The target was an acyltransferase from Bacteroidota, possibly a single domain of the protein. Its binding site combined a helical surface of hydrophobic and basic residues with adjoining, more polar loops.

Target sequence: MSDWIQSKFRPKLLRLAGVKIGKSHIGQGVIFDSLYPEDIEIGNKTAITFRCVIITHFMEPLPNGERDYVRGKVKIGDYVFIGAHTLITKPVTIGDYSIVAAGSVVTKDIPPCEVWGGVPAKFIKKRELDMSCINN

Starting design, an 88-residue minibinder: DEQEEEDLRDIARDFSLVAKRMKKEKKAAGGEVEELDSEEQLEASFKAFLKEAKKEFSEDEIKFLKRVFKKLQALEKKTGSFSFLFAQ

Backbone model:
Amino acid sequence: MSDWIQSKFRPKLLRLAGVKIGKSHIGQGVIFDSLYPEDIEIGNKTAITFRCVIITHFMEPLPNGERDYVRGKVKIGDYVFIGAHTLITKPVTIGDYSIVAAGSVVTKDIPPCEVWGGVPAKFIKKRELDMSCINN
Amino acid sequence: DEQEEEDLRDIARDFSLVAKRMKKEKKAAGGEVEELDSEEQLEASFKAFLKEAKKEFSEDEIKFLKRVFKKLQALEKKTGSFSFLFAQ
Repeated sequence: MSDWIQSKFRPKLLRLAGVKIGKSHIGQGVIFDSLYPEDIEIGNKTAITFRCVIITHFMEPLPNGERDYVRGKVKIGDYVFIGAHTLITKPVTIGDYSIVAAGSVVTKDIPPCEVWGGVPAKFIKKRELDMSCINN
Repeated sequence: DEQEEEDLRDIARDFSLVAKRMKKEKKAAGGEVEELDSEEQLEASFKAFLKEAKKEFSEDEIKFLKRVFKKLQALEKKTGSFSFLFAQ
């Protein structure tokens, strides 16, 4: 039940909620922004693994006790792997084929084909991918 | 078990997002949105959800959704563990 829910059922529910999501895996316990799920885009063949949190807004408390919300888009490409317990709290684009190490806090855009990790997430290395076999 | 309950919590959170979007769309079209108690909110949200779900889900998947909904109602009545379904 859990695998079917993560790979098929939840993506359909999230799409109805306004998340722009392709054929991707949503791990157990992953939390999406409750205010602006429509600002989230996730491509195909991407895995958002266990207990990741994606927030597309930032609350700024004001001196009068009011709150000001700043929002922006989170775009996650195709063939991306987001390691468990990763927190995304800023508008970012994560490029295709990139890997985010488990436990990371993503605060900046991640170019395609790169491995990032840490708090805040930083570049670790470029991925060396052989795409020639796929095209033939 | 603990695995199944966590899956139900995930589905419930997603469902709540769908209901909130539908509420936003109705309000944007100039309609009134009635605030209901916890159990009535869940039932009203599920009925509205089923109308939208036919766009994405097969009849067999709709049957599964109905079973999940009954499980969520039972858990809420016993524990209150799914109170986030009634979130604003």

The site's helical portion included the hydrophobic I5, F9, L13 and L16 and the basic R10, K12 and R15, while Q28, G29 and S34 lay in loops. All structures and binding outcomes described here came from computation, not experiment. Each step applied replacements to the best design so far, and only those that improved it were carried forward.

## Step 1: D10Q+D14G+F64V

D10Q+D14G+F64V was inferior to the starting design by the score. Both aspartates, in the binder's first helix, had formed salt bridges with target R10, which neutral residues could not maintain. In the third helix, valine kept contact with target F9 but no longer reached M1 or W4. Lost charge pairing was a plausible cause, although reduced packing and glycine's poor helix propensity may have contributed.

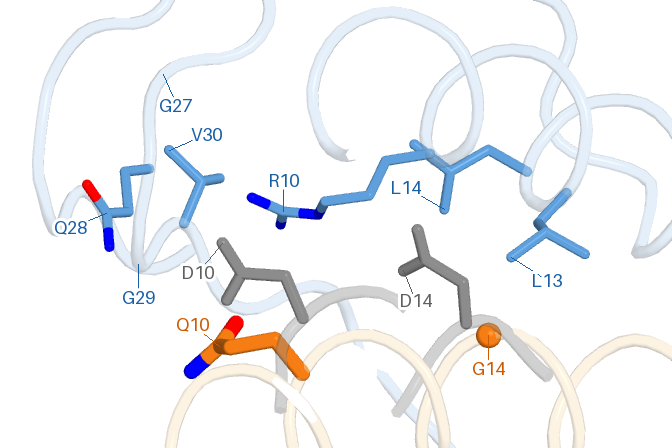
D10Q and D14G beside target R10, L13 and G29, with old side chains gray, new ones orange and target residues blue. Only one of the repeated predictions is pictured each time, with dashes for its possible hydrogen bonds; the text goes by what most predictions agree on, which may be fewer bonds.

## Step 2: E6D+L17F+E61D

E6D+L17F+E61D was expected to reduce affinity. Binder L17, in the first helix, had rested against target S34, and phenylalanine also reached L14, A17, F32 and P37. Binder D61 preserved the salt bridge to target K12. However, binder D7, D10 and I11 lost some packing, which may have outweighed the ring's gains.

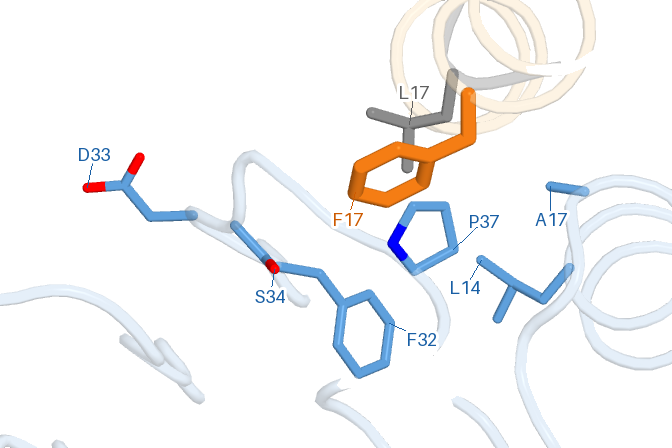
L17F among target L14, A17, F32, S34 and P37.

## Step 3: E6S+L17W

E6S+L17W left the score essentially unchanged and was not retained. Tryptophan spread across a largely hydrophobic target patch including L14, V19, F32 and I40, but binder D7 lost its hydrogen bond to target Q28. As with phenylalanine, broader contact at position 17 came with losses earlier in the helix.

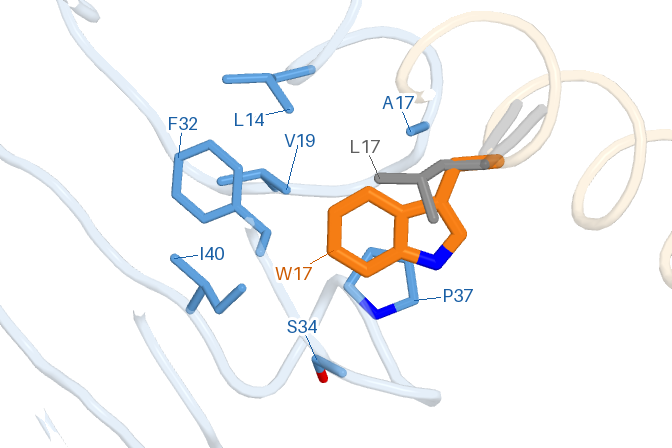
L17W with target L14, V19, F32, P37 and I40.

## Step 4: D7N+D10N

Exchanging first-helix acids for amides, D7N+D10N, gave an inferior score. Binder position 7 lost its hydrogen bonds to target S2 and Q28. Position 10 still bonded to the backbone of target G29 but lost its salt bridge to R10. Because asparagine resembles aspartate in size, the result suggested that charge mattered at one or both positions.

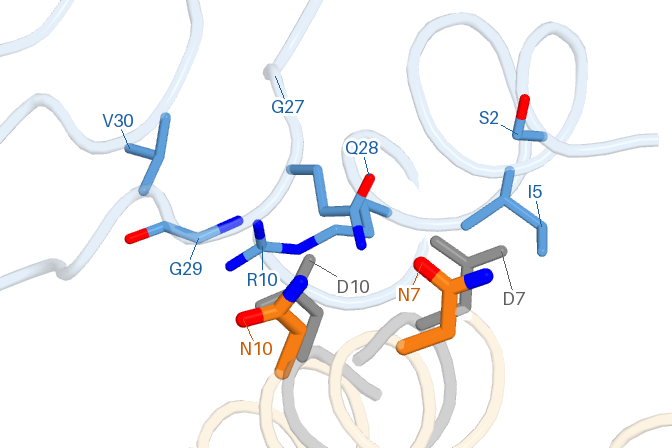
D7N and D10N near target S2, R10, Q28 and G29.

## Step 5: Q3E+E6D+F57L

With Q3E+E6D+F57L, expected affinity fell. Binder F57, in the loop before the third helix, had nestled among target F9, K12, L13 and L16. The variant docked differently, with leucine against target I5 and R10 and binder positions 3 and 6 disengaged. The rearrangement could not be assigned to any single replacement.

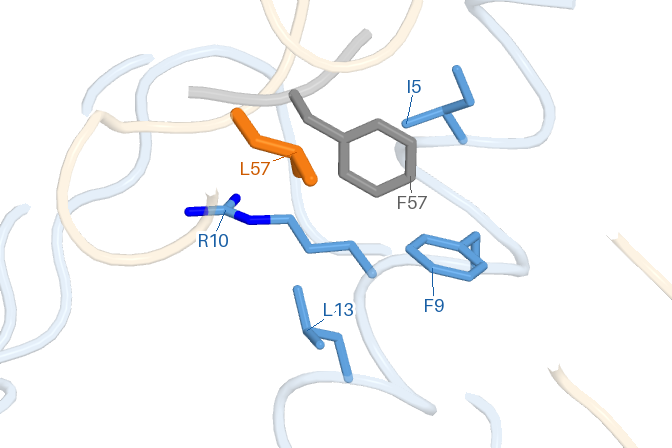
F57L near target I5, F9, R10 and L13, with the old binder overlaid on the new pose.

## Step 6: D14E+R21I

D14E+R21I proved inferior by the score. Glutamate preserved the salt bridge to target R10 and the contacts with L13 and L14. Isoleucine, further along the first helix, could not reproduce arginine's hydrogen bond to the backbone of target L16 and also lost G18, making it the likelier source of the decline.

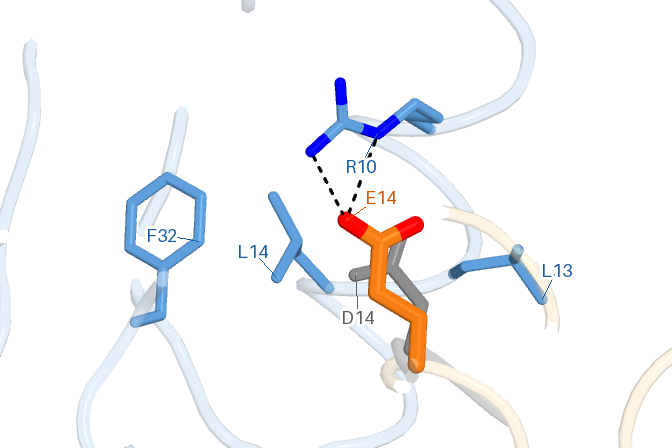
D14E beside target R10, L13 and L14.

## Step 7: D7V+F49Q+F57Y

Lower affinity was expected from D7V+F49Q+F57Y. Valine removed the hydrogen bonds to target S2 and Q28, and glutamine, in the second helix, lost target L16. Tyrosine lay against target W4 instead of the surface that binder F57 had covered. Either the polar or the hydrophobic losses could have been responsible.

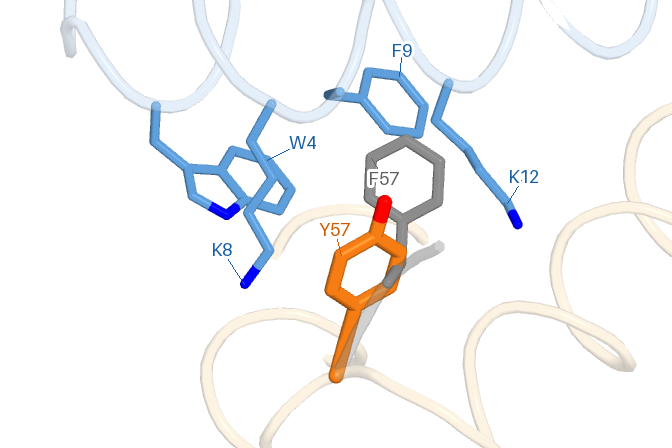
F57Y near target W4, K8, F9 and K12, with the old binder overlaid on the new pose.

## Step 8: Q3Y+E76L

Q3Y+E76L was superior by the score and became the best design so far. In the binder's N-terminal loop, position 3 gave up hydrogen bonds to target S2 and Q28, and tyrosine only grazed I5. Meanwhile, binder E4 gained a hydrogen bond to target Q28, and binder E61 met target F9. Position 76, in the third helix, made no lasting target contact. The benefit may have been indirect, and neither replacement could be credited alone.

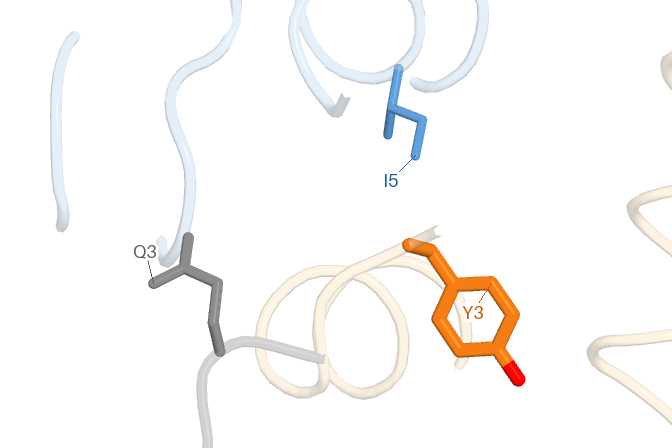
Q3Y near target I5, with the old binder overlaid on the new pose.

## Step 9: Y3F+E4H+L17A

Y3F+E4H+L17A was expected to reduce affinity sharply. Histidine lost the newly acquired hydrogen bond to target Q28, phenylalanine found no stable partner, and alanine merely brushed target A17 and S34. Loosening at both the N-terminal loop and the first helix may have contributed, though these modest changes did not fully explain so large a drop.

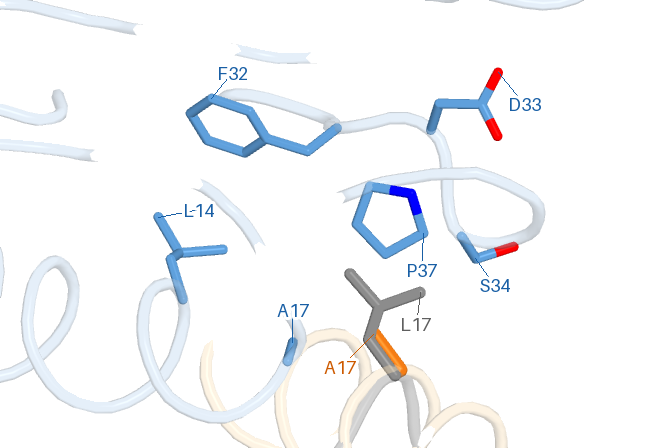
L17A near target A17, F32 and S34.

## Step 10: E6L+V18T+E61K

By the score, E6L+V18T+E61K was markedly inferior. Binder E6 and E61 had formed salt bridges with target R51 and K12, respectively, and both disappeared. Threonine bonded to the backbone of target L13 but lost contact with A17. Removing acids and adding a lysine probably suited this basic surface poorly.

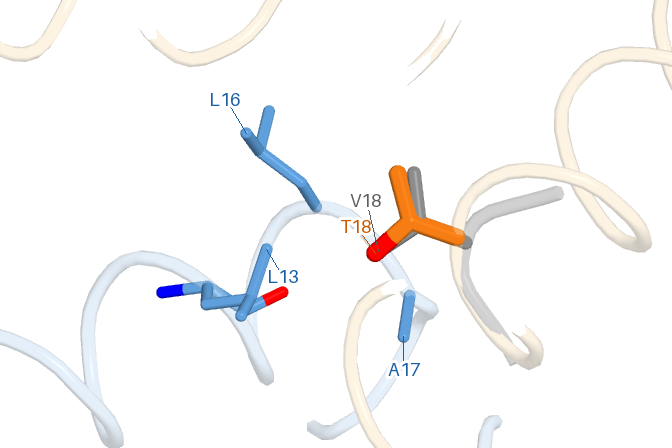
V18T beside target L13, L16 and A17.

## Step 11: E52I+S58D+F64E

E52I+S58D+F64E was expected to enhance affinity and was carried forward. Isoleucine, in the second helix, lightly touched target L16, which binder K55 now also contacted, and binder Y3 and I11 settled against target I5. Glutamate at position 64 retained contact with target W4 and F9, suggesting that a ring was dispensable there. The loop aspartate had no persistent target partner. Better packing or added negative charge could have explained the gain.

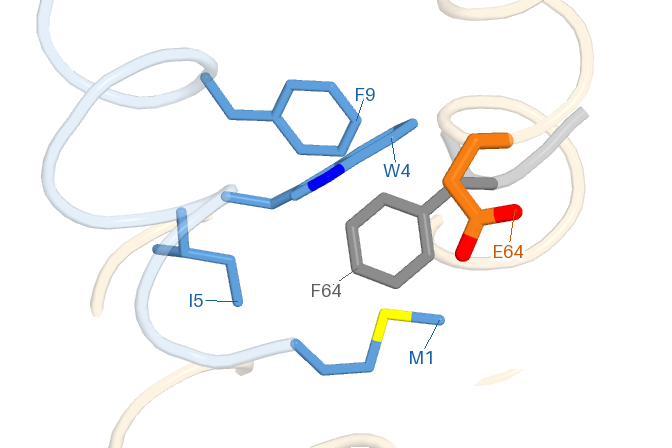
F64E with target M1, W4, I5 and F9.

## Step 12: R13K+F57Y+E61H

R13K+F57Y+E61H scored as inferior to the best design so far. Tyrosine bonded to the backbone of target K8 and kept F9, but again failed to cover L13 and L16. Histidine exchanged the salt bridge to target K12 for a hydrogen bond to W4, although binder E56 took over that bridge. Binder position 13 lost only marginal contacts. The new polar interactions apparently did not repay the lost packing.

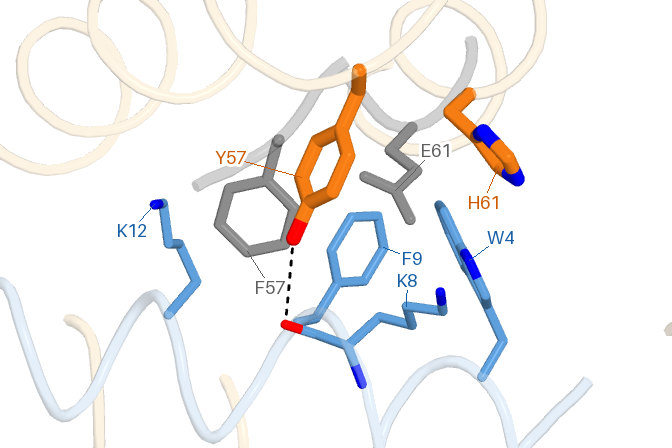
F57Y and E61H near target W4, K8, F9 and K12, with the old binder overlaid on the new pose.

## Step 13: D7H+D14K

A large reduction in affinity was expected for D7H+D14K. Histidine kept the hydrogen bond to target Q28 but lost S2 and I5. Lysine still lay along target L13 and L14 and bonded to the V30 backbone, yet the salt bridge to R10 was gone. Placing a positive charge near that arginine was probably costly.

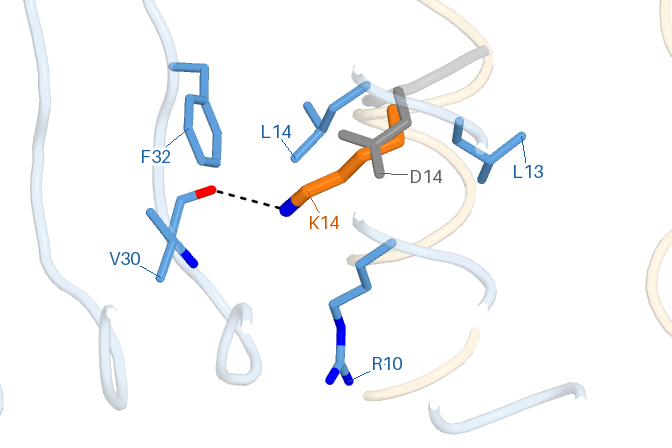
D14K among target R10, L13, L14, V30 and F32.

## Step 14: I11L+K20T

I11L+K20T made no appreciable difference to the score and was set aside. Leucine kept contact with target I5 while losing L13, and binder position 20 remained at the fringe of target S34. Both first-helix replacements appeared to be tolerated.

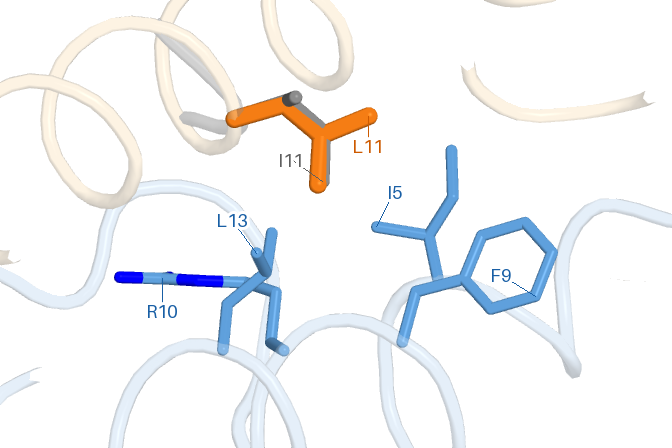
I11L near target I5, F9, R10 and L13.

## Step 15: Y3W+E6Q+I52V

The combination Y3W+E6Q+I52V was inferior by the score. Tryptophan reached target F9 as well as I5, and valine sat against target L16. Glutamine lost target G29, however, and binder D7 lost target I5. These mixed changes offered no clear explanation.

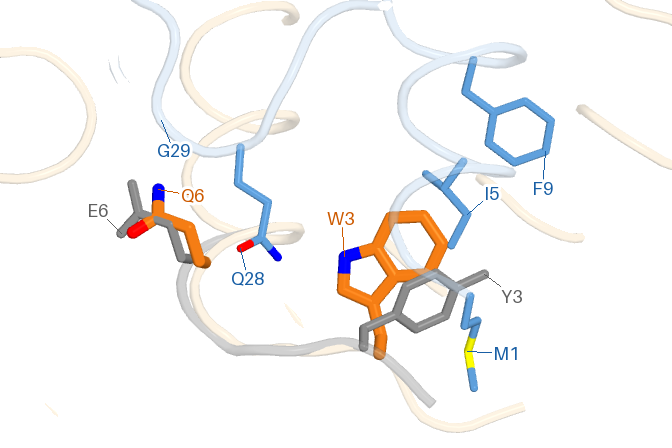
E6Q and Y3W with target I5, F9, Q28 and G29.

## Step 16: L17A+E56L+F57M

Expected affinity stayed about level with L17A+E56L+F57M, which was not kept. Alanine still met target S34, but binder positions 56 and 57 now contacted only target K12, and the salt bridges to target R15 and K12 vanished. New hydrogen bonds from binder D7 and D10 to target Q6 may have compensated.

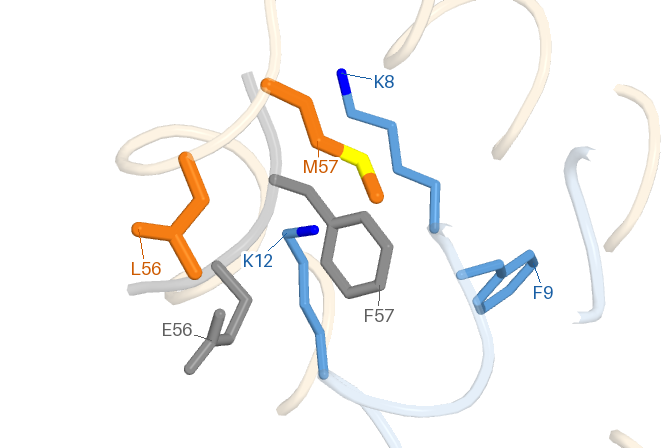
F57M and E56L near target K8, F9 and K12, with the old binder overlaid on the new pose.

## Step 17: Y3F+E56Y+F57L

Y3F+E56Y+F57L was far inferior by the score. Binder E56, at the end of the second helix, had engaged target K12, R15 and L16, whereas tyrosine held none of them. Leucine retained only target K12, while phenylalanine touched target S2 and I5. The losses resembled those of step 16, and the absence of new bonds to target Q6 might partly explain the different outcome.

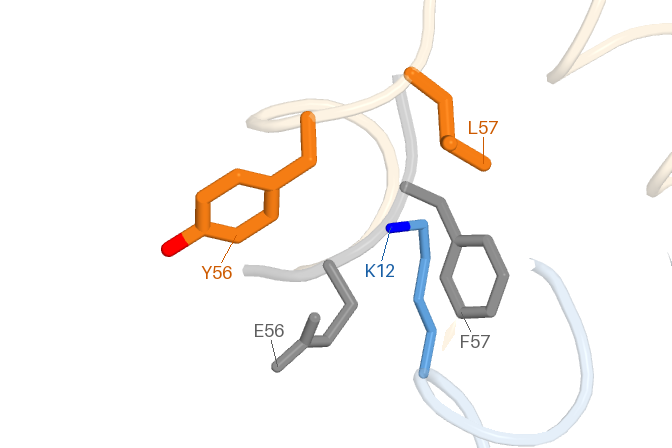
F57L and E56Y near target K12, with the old binder overlaid on the new pose.

## Step 18: E32K+L42F

Enhanced affinity was expected from E32K+L42F, and both replacements were retained. Neither position 32, in a loop, nor position 42, in the second helix, contacted the target consistently before or after. Binder V18 gained target L13, while binder K24 lost its hydrogen bond to the backbone of target L35. An effect on the binder's own fold was possible, but the contacts did not account for the improvement.

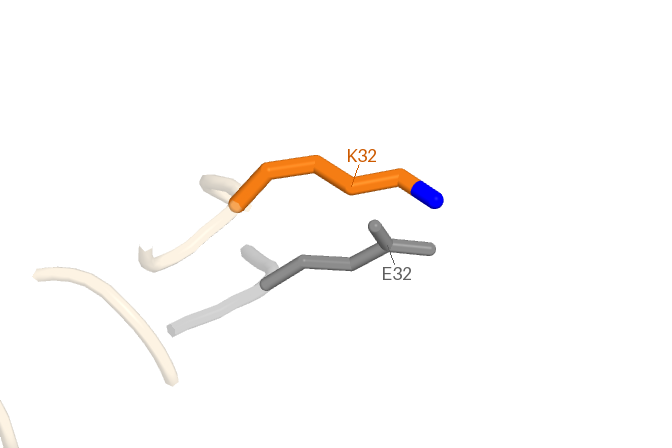
E32K, with no target residue close enough to be drawn.

## Step 19: K27R+Q88N

K27R+Q88N was roughly equivalent by the score and was not adopted. These conservative replacements, in the first helix and at the C-terminus, involved no sustained target contact, consistent with their lack of effect.

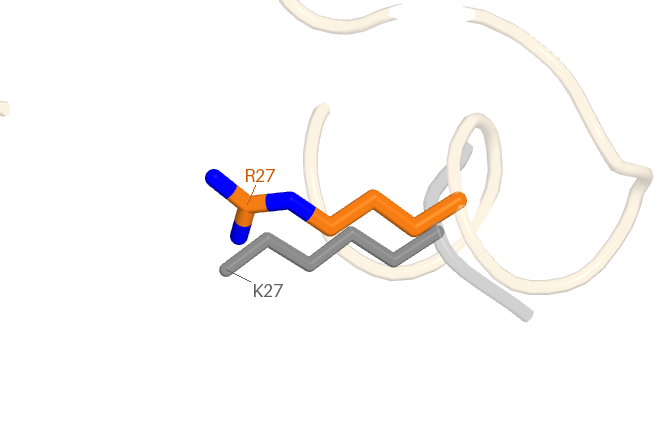
K27R, with no target residue near enough to appear.

## The final design and the target's preferences

The best design overall emerged from step 18 and carried Q3Y+E32K+L42F+E52I+S58D+F64E+E76L. It was far superior to the start by the score, and its interface was predicted with confidence.

Final sequence: DEYEEEDLRDIARDFSLVAKRMKKEKKAAGGKVEELDSEEQFEASFKAFLKIAKKEFDEDEIKELKRVFKKLQALLKKTGSFSFLFAQ

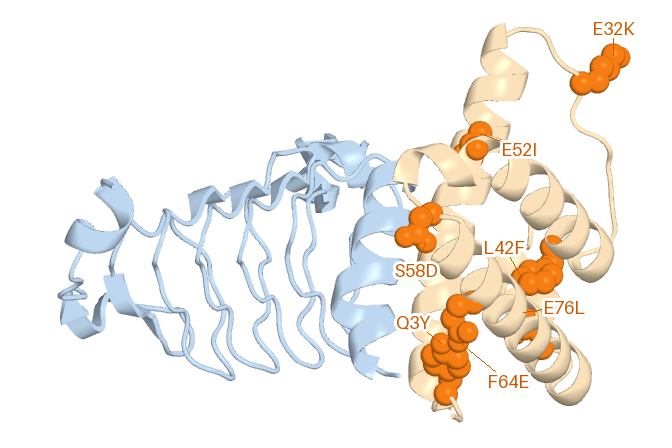
The final complex, with the target pale blue, the binder pale orange and side chains differing from the start as orange spheres.

The predictions favored a hydrophobic center bordered by acids. Nonpolar side chains at binder I11, V18, F49, F57 and L65 covered the target surface formed by I5, F9, L13 and L16. Carboxylates at binder D10 and D14 paired with target R10, while those at E6, E56 and E61 paired with target R51, R15 and K12, respectively. Binder E4 and D7 hydrogen-bonded to target Q28, and the long side chain of binder R21 reached the backbone of target L16. Every improvement left these binder residues in place and changed peripheral or noncontacting positions.

The predictions generally disfavored combinations that neutralized these acids or replaced binder F57, although one containing E56L+F57M was tolerated. Both variants that turned an interface acid into lysine were far inferior, and larger rings at binder position 17 added contact without a net gain in the combinations tried. The modelled preference was therefore to keep phenylalanine on the hydrophobic patch, keep acids opposite the target's basic residues, and avoid positive charge at those acidic positions.